# Side-chain changes in a nanobody against a Flavobacterium sorting domain

How does a binder cover a surface that mixes greasy side chains with exposed backbone? Burying the side chains is generally favorable, but backbone groups that lose their water need new hydrogen-bond partners. This site, formed by the strands and loops of a T9SS type A sorting domain-containing protein from Flavobacterium, poses that problem to a nanobody of 118 residues. All structures and binding outcomes here are computed, not measured.

Target sequence: IATKLDGTLITTCPLTLSPTVEEEYIKIAPNPVRSNGDFQLITNVNSSRLQNARIELYTITGNMLININTSQNTVDLKAPMVEGIYVVKMTLTNGKYFTKNLLVKN

Starting nanobody: QVQLQESGGGLVQAGGSLRLSCAGSGRSFSNSIMAWFRQAPGKEREFVSSITEDGEATVYRDSVKGRFTIARDNAANAVYLQMNSLKPEDTAVYYCAARDLETMRVYWGQGTQVTVSS

Structure prediction before any mutation:
């Protein structure tokens, strides 16, 4: 998405539109995942900022099922046995965090 | 600061239907995963169904698939559980729960009794 400086459609030379800096994210695949199935957490966060990032998996009721650290952009994980919606949270050492819903369905 | 109140429980014959409602108050309803749990006497509270904050995905306990439908109306701050083809084993207190995705806090309602007679 490009932003115009004065609210008009781009008109100026040498006005150039800079590429939008990509927002940091996490993704989960596959999602949905089967009970006890394998899934991956994938992030575009630069590896220099992933030093000892924390990954947590929570039940909807607040119980923590996974608590591990990673420095990798792709992390292999195993889904819970019980069907439901779970929350995957990744927290960087500076406190920035990301969440995604993990759907466990058969 | 989220309060949840269930309604719509009662006594119903096997094969009948009930619709449970969970009314939410507070700021975070539309940013919460919503779920229904149930607890029969002498048993642990068990998962029934859940729905994502945007309503796009649902999950059901196997024993209720095809009979129960969860839905939400974020404008009304409400979540519903339509229960069809009820069986005596569905007898329980039904609880609404919310998991606030911003704070990660979990909120519970007080429960509504569903009794299914044979």
């Amino acid at each position: 998405i490009a932003t115009k400086l004065d609210g008009t459609l781009i008109t100026t030379c040498p006005l150039t539109l800079s590429p939008t800096v990509e927002e940091e994210y996490i993704k989960i695949a596959p999602n949905p995942v089967r009970s006890n199935g394998d899934f991956q957490l994938i992030t575009n966060v630069n590896s220099s900022r992933l030093q000892n990032a924390r990954i947590e998996l929570y039940t909807i009721t607040g119980n923590m099922l996974i608590n591990i650290n990673t420095s990798q952009n792709t992390v292999d994980l195993k889904a819970p046995m019980v069907e439901g919606i779970y929350v995957v949270k990744m927290t960087l050492t500076n406190g920035k965090y990301f969440t995604k819903n993990l759907l466990v369905k058969n | 600061q989220v309060q949840l109140q269930e309604s719509g429980g009662g006594l119903v014959q096997a094969g009948g239907s009930l619709r449970l409602s969970c009314a939410g108050s507070g700021r975070s309803f539309s940013n919460s995963i919503m779920a229904w749990f149930r607890q029969a006497p002498g048993k642990e509270r068990e998962f029934v169904s859940s729905i994502t904050e945007d309503g796009e995905a649902t999950v059901y306990r196997d024993s209720v698939k095809g009979r129960f439908t969860i839905a939400r109306d974020n404008a009304a701050n409400a979540v519903y559980l339509q229960m069809n083809s009820l069986k005596p084993e569905d007898t329980a207190v039904y609880y609404c729960a919310a998991r606030d995705l911003e704070t990660m806090r979990v909120y519970w309602g007080q429960g509504t009794q569903v009794t299914v007679s044979s």

Numbering runs sequentially along each chain and follows no antibody scheme. Every change is made in the binder, which meets the target through its framework and its CDR1, CDR2 and CDR3 loops. Each mutant is compared with the parent sequence, meaning the best design so far.

## p.Leu101Ile

Q: Binder Leu101, in CDR3, rests against target Val87. True or false: p.Leu101Ile makes the nanobody a weaker predicted binder.

A: True, predicted binding weakens, and the starting design remains the parent sequence. Ile101 leaves target Val87 and only grazes target Thr99 and Asn101, while binder Val59 loses target Lys105. Branching closer to the backbone may cost the side chain its reach.

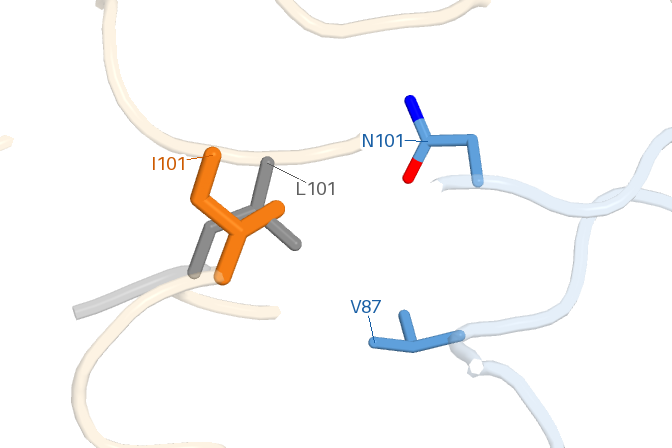
Close-up of p.Leu101Ile, with the old side chain gray, the new one orange, and target Val87 and Asn101 blue. In every panel, a dashed line is a polar contact in that particular model; the text goes by what most predictions agree on, which may be fewer bonds.

## p.Ser50Asp and p.Leu101Ile

Q: Binder Ser50, in CDR2, touches target Ile85, and binder Leu101 touches target Val87. Does combining p.Ser50Asp with p.Leu101Ile weaken or strengthen the modelled grip?

A: It strengthens the modelled grip, and both changes enter the parent sequence. Asp50 contacts target Gly84 and Ile85 and hydrogen-bonds to the latter's backbone, while binder Ala35 gains target Ile60. Ile101 again only skims the surface. Because p.Leu101Ile alone is unfavorable, the gain points to aspartate, which plausibly satisfies an exposed backbone amide.

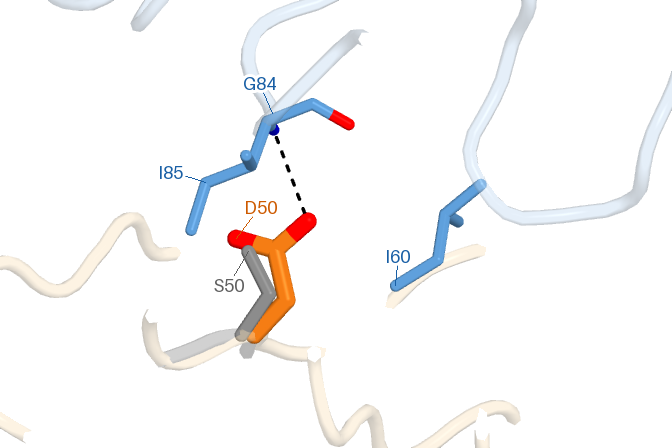
Close-up of p.Ser50Asp with target Ile60, Gly84 and Ile85.

## p.Asp50Gln

Q: Binder Asp50 lies against target Gly84 and Ile85, bonding to the Ile85 backbone. What happens to binding when the nanobody carries p.Asp50Gln?

A: Predicted binding deteriorates sharply, so Asp50 stays. Glutamine keeps the same partners, including the hydrogen bond, so the contacts do not explain the loss. Aspartate's charge or shorter length may matter.

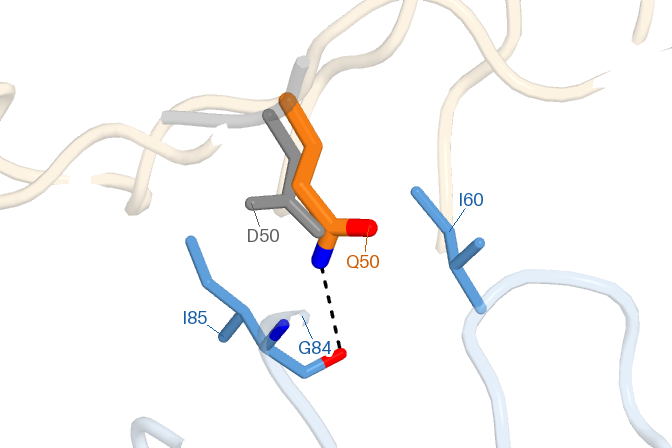
Close-up of p.Asp50Gln with target Ile60, Gly84 and Ile85.

## p.Ala35Pro and p.Ile51Phe

Q: Binder Ala35, in CDR1, contacts target Ile60, while binder Ile51, in CDR2, just brushes target Ile85. What is the likely effect of p.Ala35Pro with p.Ile51Phe?

A: A large loss in predicted binding, and neither change is kept. The mutant cannot be placed reliably on the target. Proline may disturb the backbone, or phenylalanine may crowd the nanobody's interior, but their effects cannot be separated.

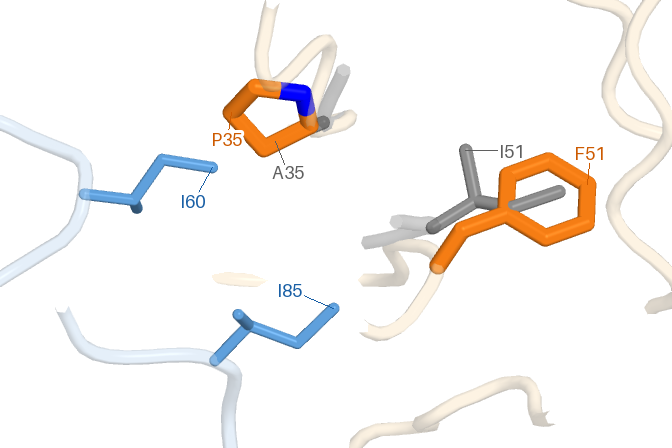
Close-up of p.Ala35Pro and p.Ile51Phe, overlaid on the parent's pose, with target Ile60 and Ile85.

## p.Ala57Ser

Q: Binder Ala57, in CDR2, sits against target Leu103. Does p.Ala57Ser make the modelled association less stable?

A: No, predicted stability is about the same, and the parent sequence retains alanine. Serine also touches target Leu103, suggesting that this spot tolerates a hydroxyl without rewarding it.

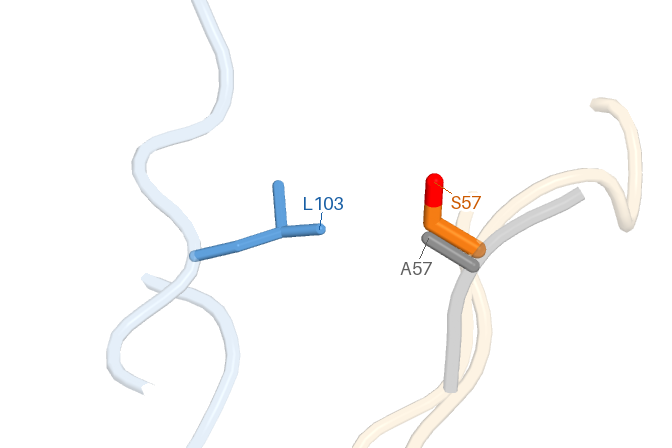
Close-up of p.Ala57Ser with target Leu103.

## p.Asp50Ile

Q: Binder Asp50 touches target Gly84 and hydrogen-bonds to target Ile85. Indicate whether p.Asp50Ile raises, lowers or preserves predicted binding.

A: It lowers predicted binding greatly and is discarded. Isoleucine touches target Ile60, Gly84 and Ile85, but its side chain cannot hydrogen-bond. Binder Ala35 also loses target Ile60, and binder Arg99 loses its bond to target Thr59. Hydrocarbon here probably covers polar backbone without compensating it.

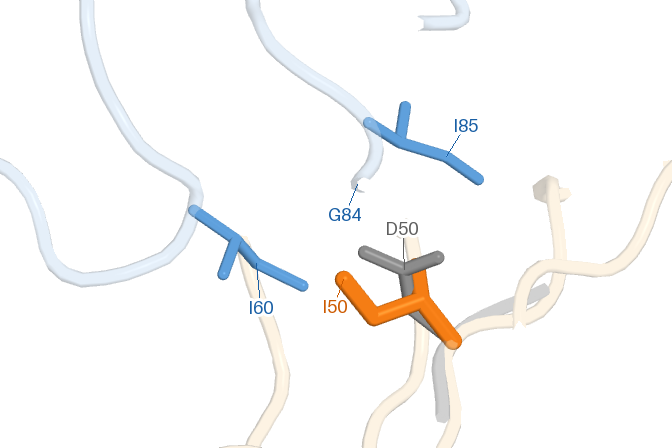
Close-up of p.Asp50Ile with target Ile60, Gly84 and Ile85.

## p.Val106Thr

Q: Binder Val106, in CDR3, leans on Thr61 in a target loop. True or false: p.Val106Thr makes the nanobody a weaker predicted binder.

A: False, it becomes a stronger predicted binder, and Thr106 joins the parent sequence. Threonine keeps the contact and adds a hydrogen bond to the backbone of target Ile60. A hydroxyl on a valine-like shape seems to suit this loop, even though binder Arg99 loses its bond to target Thr59 and binder Met104 leaves target Val87.

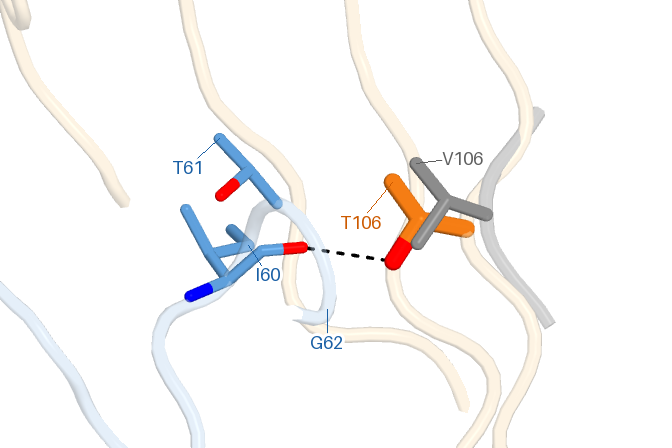
Close-up of p.Val106Thr with target Ile60, Thr61 and Gly62.

## p.Ile51Asn

Q: Binder Ile51 makes only glancing contact with target Ile85. Does p.Ile51Asn weaken or strengthen the modelled grip?

A: It weakens the modelled grip, so isoleucine stays. Asparagine is just as marginal a contact, but binder Ala35 loses target Ile60, and the salt bridge from binder Lys65 to target Glu83 disappears. The effect looks indirect: isoleucine may brace CDR2 from within.

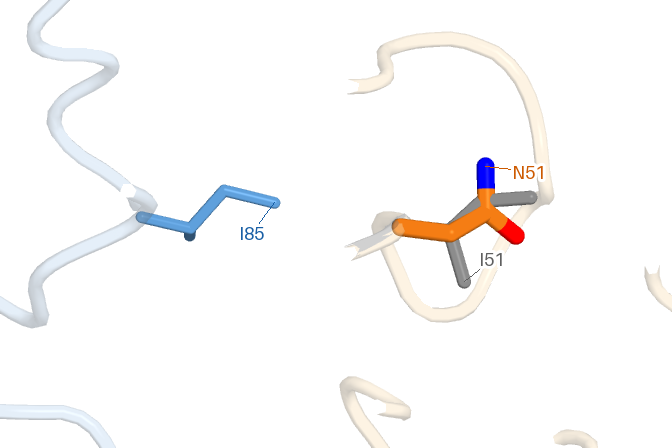
Close-up of p.Ile51Asn with target Ile85.

## p.Asp50Ser

Q: Binder Asp50 still engages target Gly84 and the Ile85 backbone. What happens to binding when p.Asp50Ser restores the starting residue?

A: Predicted binding deteriorates severely, and Asp50 is retained. Serine touches target Ile85 but loses both the hydrogen bond and target Gly84, probably because it is too short. This reversal isolates aspartate's contribution.

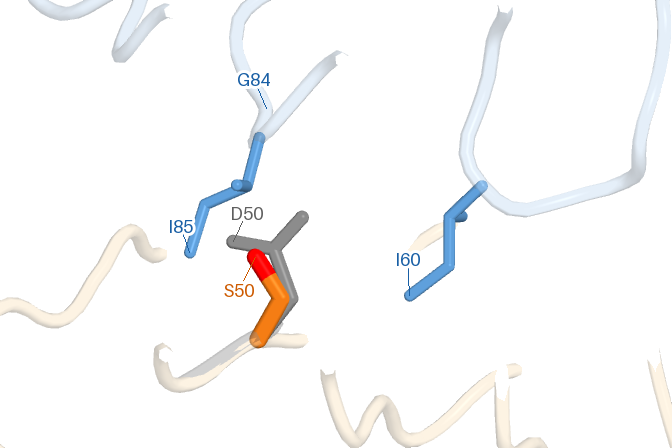
Close-up of p.Asp50Ser with target Ile60, Gly84 and Ile85.

## p.Glu102Leu and p.Met104Ile

Q: In CDR3, binder Glu102 scarcely reaches target Tyr97, while binder Met104 rests on target Tyr58. What is the likely effect of p.Glu102Leu with p.Met104Ile?

A: A large predicted loss, so both changes are dropped. Each new residue keeps its predecessor's partner, leaving the result unexplained by contacts. Removing a charge or adding a branch near the backbone could alter the loop, but neither change is tested alone.

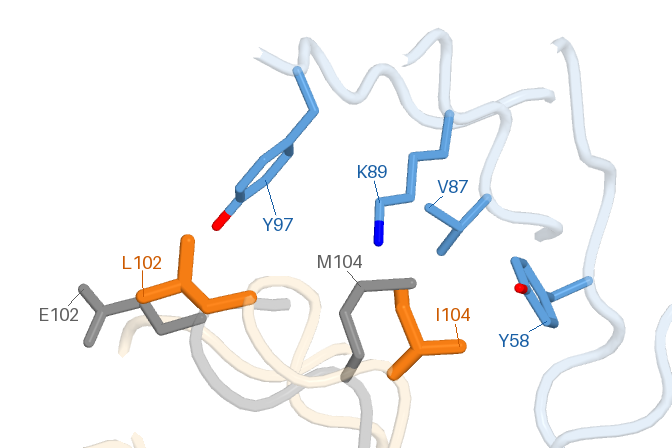
Close-up of p.Glu102Leu and p.Met104Ile with target Tyr58, Val87, Lys89 and Tyr97.

## p.Asp50Leu

Q: Binder Asp50 meets target Gly84 and bonds to target Ile85. Does p.Asp50Leu, which offers a similar outline in hydrocarbon, make the modelled association less stable?

A: Yes, the association is predicted to be far less stable, and aspartate stays. No trustworthy arrangement of the complex emerges, so new contacts cannot be assigned. Shape without polarity appears insufficient here.

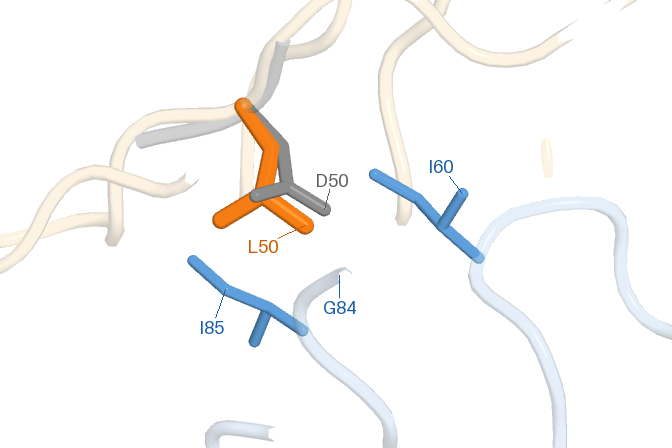
Close-up of p.Asp50Leu, overlaid on the parent's pose, with target Ile60, Gly84 and Ile85.

## p.Ile33Pro

Q: Binder Ile33, in CDR1, spans target Ile60, Ile85 and Asn101. Indicate whether p.Ile33Pro raises, lowers or preserves predicted binding.

A: It lowers predicted binding steeply and is not kept. Proline retains only target Ile85. It probably removes a hydrophobic bridge between the target's isoleucines, and its ring may also strain the binder's backbone.

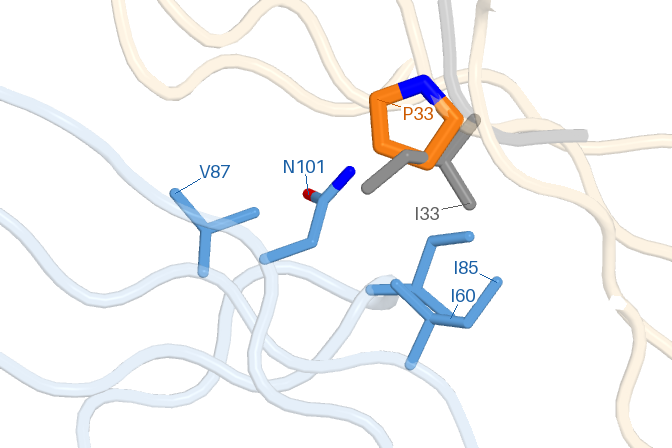
Close-up of p.Ile33Pro with target Ile60, Ile85, Val87 and Asn101.

## p.Val59Met

Q: Binder Val59, in CDR2, nestles against target Glu83 and Gly84. True or false: p.Val59Met makes the nanobody a weaker predicted binder.

A: True, predicted binding becomes much weaker, so valine remains. Methionine contacts target Gly84, Ile85 and Lys105, but binder Phe47 and Asp50 lose target Gly84, and binder Thr58 loses its backbone hydrogen bond with target Lys105. The longer chain seems to displace its neighbors.

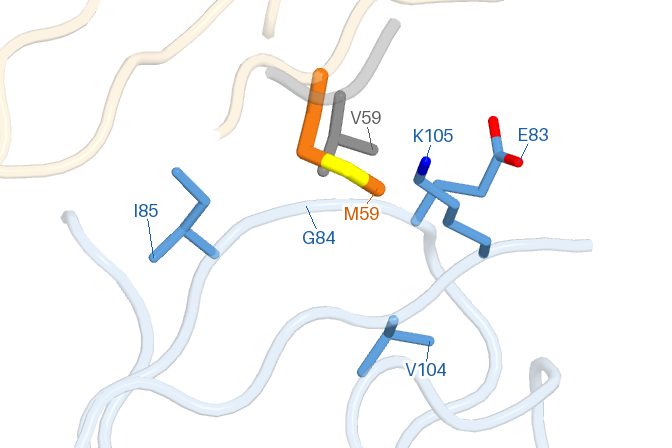
Close-up of p.Val59Met with target Glu83, Gly84, Ile85 and Lys105.

## p.Arg99Leu

Q: Binder Arg99, in CDR3, lies against target Ile60. Does p.Arg99Leu weaken or strengthen the modelled grip?

A: It strengthens the modelled grip, and Leu99 enters the parent sequence. Leucine keeps target Ile60, binder Met104 regains target Val87, and binder Thr106 adds hydrogen bonds to the backbone of target Thr61 and Gly62. Leucine plausibly covers a nonpolar patch without the cost of burying a charge, while letting CDR3 settle closer.

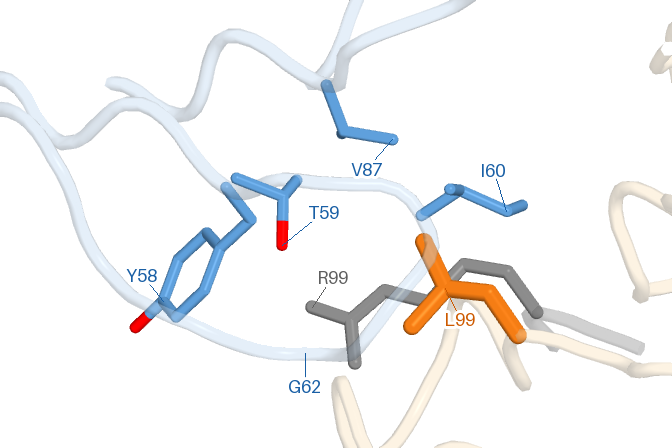
Close-up of p.Arg99Leu with target Tyr58, Thr59, Ile60, Gly62 and Val87.

## p.Thr52Trp

Q: Binder Thr52, in CDR2, touches target Ile85. What happens to binding when the nanobody carries p.Thr52Trp?

A: Predicted binding deteriorates greatly, and threonine stays. Tryptophan reaches target Ile85, Val87 and Asn101. However, binder Ile33 loses target Ile85, binder Asp50 loses target Gly84, and binder Glu53 no longer hydrogen-bonds to target Asn101. The bulky ring probably wedges apart contacts worth more than its own.

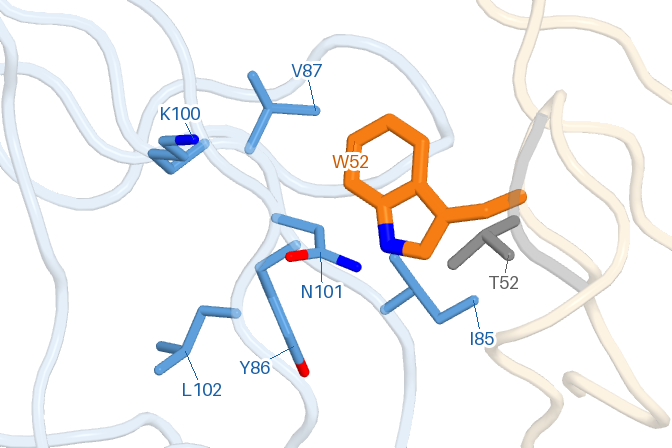
Close-up of p.Thr52Trp with target Ile85, Val87 and Asn101.

## p.Ile51Asp

Q: Binder Ile51 still only grazes target Ile85. What is the likely effect of p.Ile51Asp?

A: A large loss in predicted binding, so the parent sequence stands. Aspartate makes no consistent contact with the target. Together with the asparagine mutant, this suggests that the nanobody's own structure needs a hydrophobic residue here and tolerates a charge especially poorly.

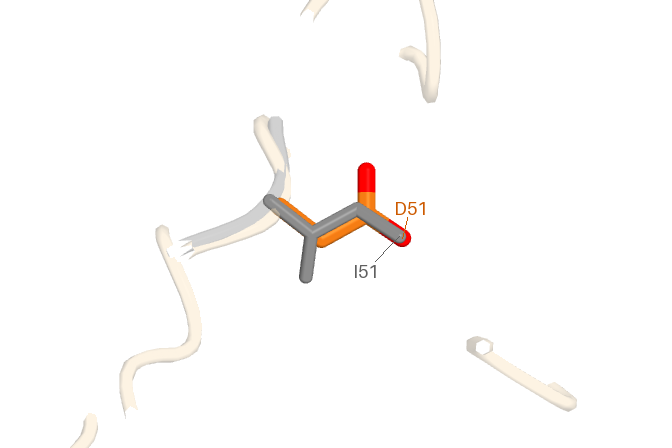
Close-up of p.Ile51Asp, with the parent overlaid on the mutant's pose and no target residue near enough to draw.

## p.Asp50Arg and p.Thr52Asn

Q: Binder Asp50 and Thr52 both touch target Ile85, with Asp50 also bonding to its backbone and meeting target Gly84. Do p.Asp50Arg and p.Thr52Asn together make the modelled association less stable?

A: Yes, predicted stability falls sharply, and neither change is carried forward. The mutant's placement is too uncertain to read contacts from. A long, positive residue would be expected to fit poorly where aspartate is favored, but the asparagine may contribute too.

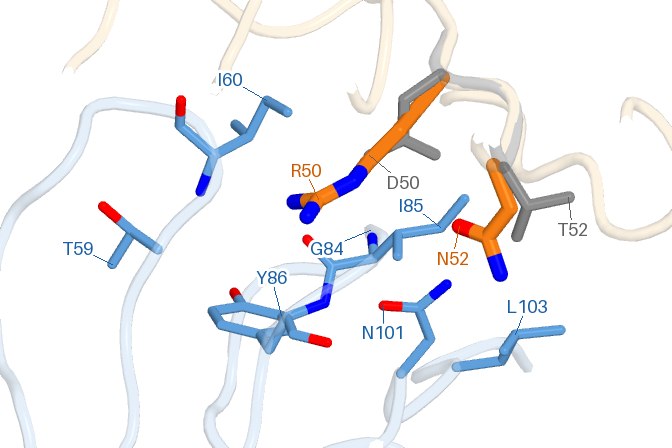
Close-up of p.Asp50Arg and p.Thr52Asn, overlaid on the parent's pose, with target Ile60, Gly84, Ile85 and Asn101.

## p.Val59Ile

Q: Binder Val59 now contacts target Glu83, Gly84 and Lys105. Indicate whether p.Val59Ile raises, lowers or preserves predicted binding.

A: It roughly preserves predicted binding, and the parent sequence keeps valine. Isoleucine adds target Ile85 and Leu103, while binder Thr58 loses its backbone bond with target Lys105. These effects may cancel. Unlike methionine, isoleucine shares valine's branching, which could explain why it is tolerated.

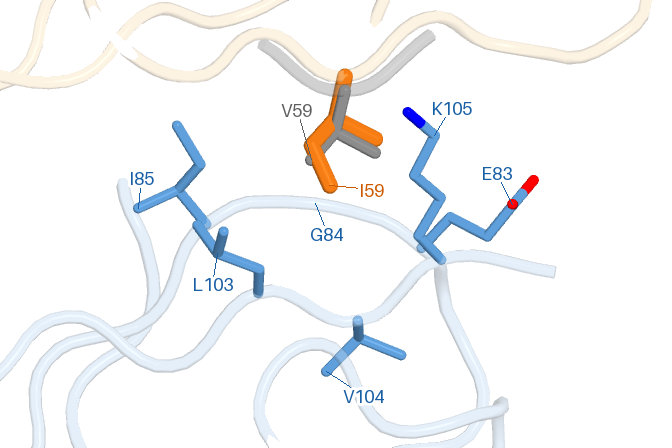
Close-up of p.Val59Ile with target Glu83, Gly84, Ile85, Leu103 and Lys105.

## p.Met104Leu

Q: Binder Met104, in CDR3, lies across target Tyr58 and Val87. True or false: p.Met104Leu makes the nanobody a weaker predicted binder.

A: False; predicted binding hardly shifts, and methionine stays. Leucine reaches the same target residues, so either side chain appears able to cover this patch.

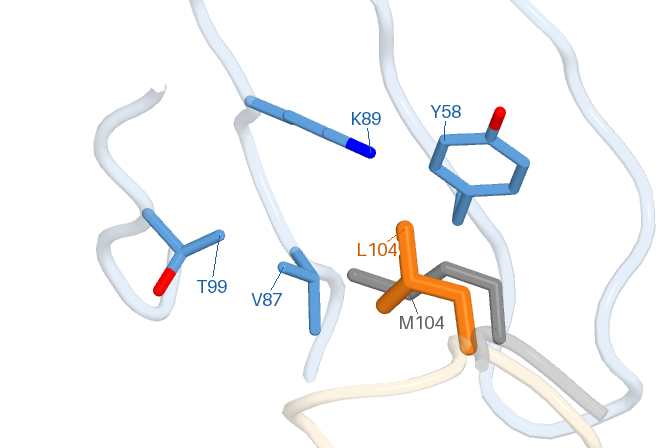
Close-up of p.Met104Leu with target Tyr58, Val87, Lys89 and Thr99.

## The resulting design

The best design carries p.Ser50Asp, p.Arg99Leu, p.Leu101Ile and p.Val106Thr. It is predicted to bind far better than the starting nanobody, and its interface is modelled with confidence. Binder Ile101 touches target Val87 in this complex, although no mutant shows that change to be beneficial by itself.

Final nanobody: QVQLQESGGGLVQAGGSLRLSCAGSGRSFSNSIMAWFRQAPGKEREFVSDITEDGEATVYRDSVKGRFTIARDNAANAVYLQMNSLKPEDTAVYYCAALDIETMRTYWGQGTQVTVSS

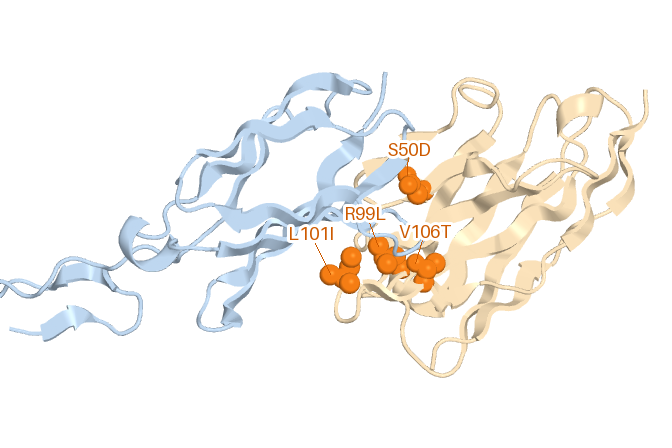
The whole final complex, with the target pale blue, the binder pale orange, and side chains that differ from the start as orange spheres.

## What this target wants from a binder

The predictions favor nonpolar cover for the target's hydrophobic side chains, paired with short polar groups for its backbone. Binder Asp50 bonds to the backbone of target Ile85 and outperforms every alternative tried. Binder Thr106 serves the target backbone from Ile60 to Gly62.

Around these bonds, binder Ile33, Ala35, Phe37 and Leu99 enclose target Ile60, while binder Ile33 and Thr52 cover target Ile85. Methionine or leucine at binder position 104 suits target Tyr58 and Val87. Binder position 59 accepts valine or isoleucine, and position 57 accepts alanine or serine. Further polar links join binder Glu53, Thr58 and Lys65 to target Asn101, Lys105 and Glu83 respectively, though none is tested directly.

In the binder, the predictions argue against replacing Asp50 and against proline at 33, tryptophan at 52 or methionine at 59. They also disfavor polar residues at 51, even though that position hardly meets the target. Extra contact is no guarantee of better predicted binding, particularly when a larger side chain gains it at its neighbors' expense.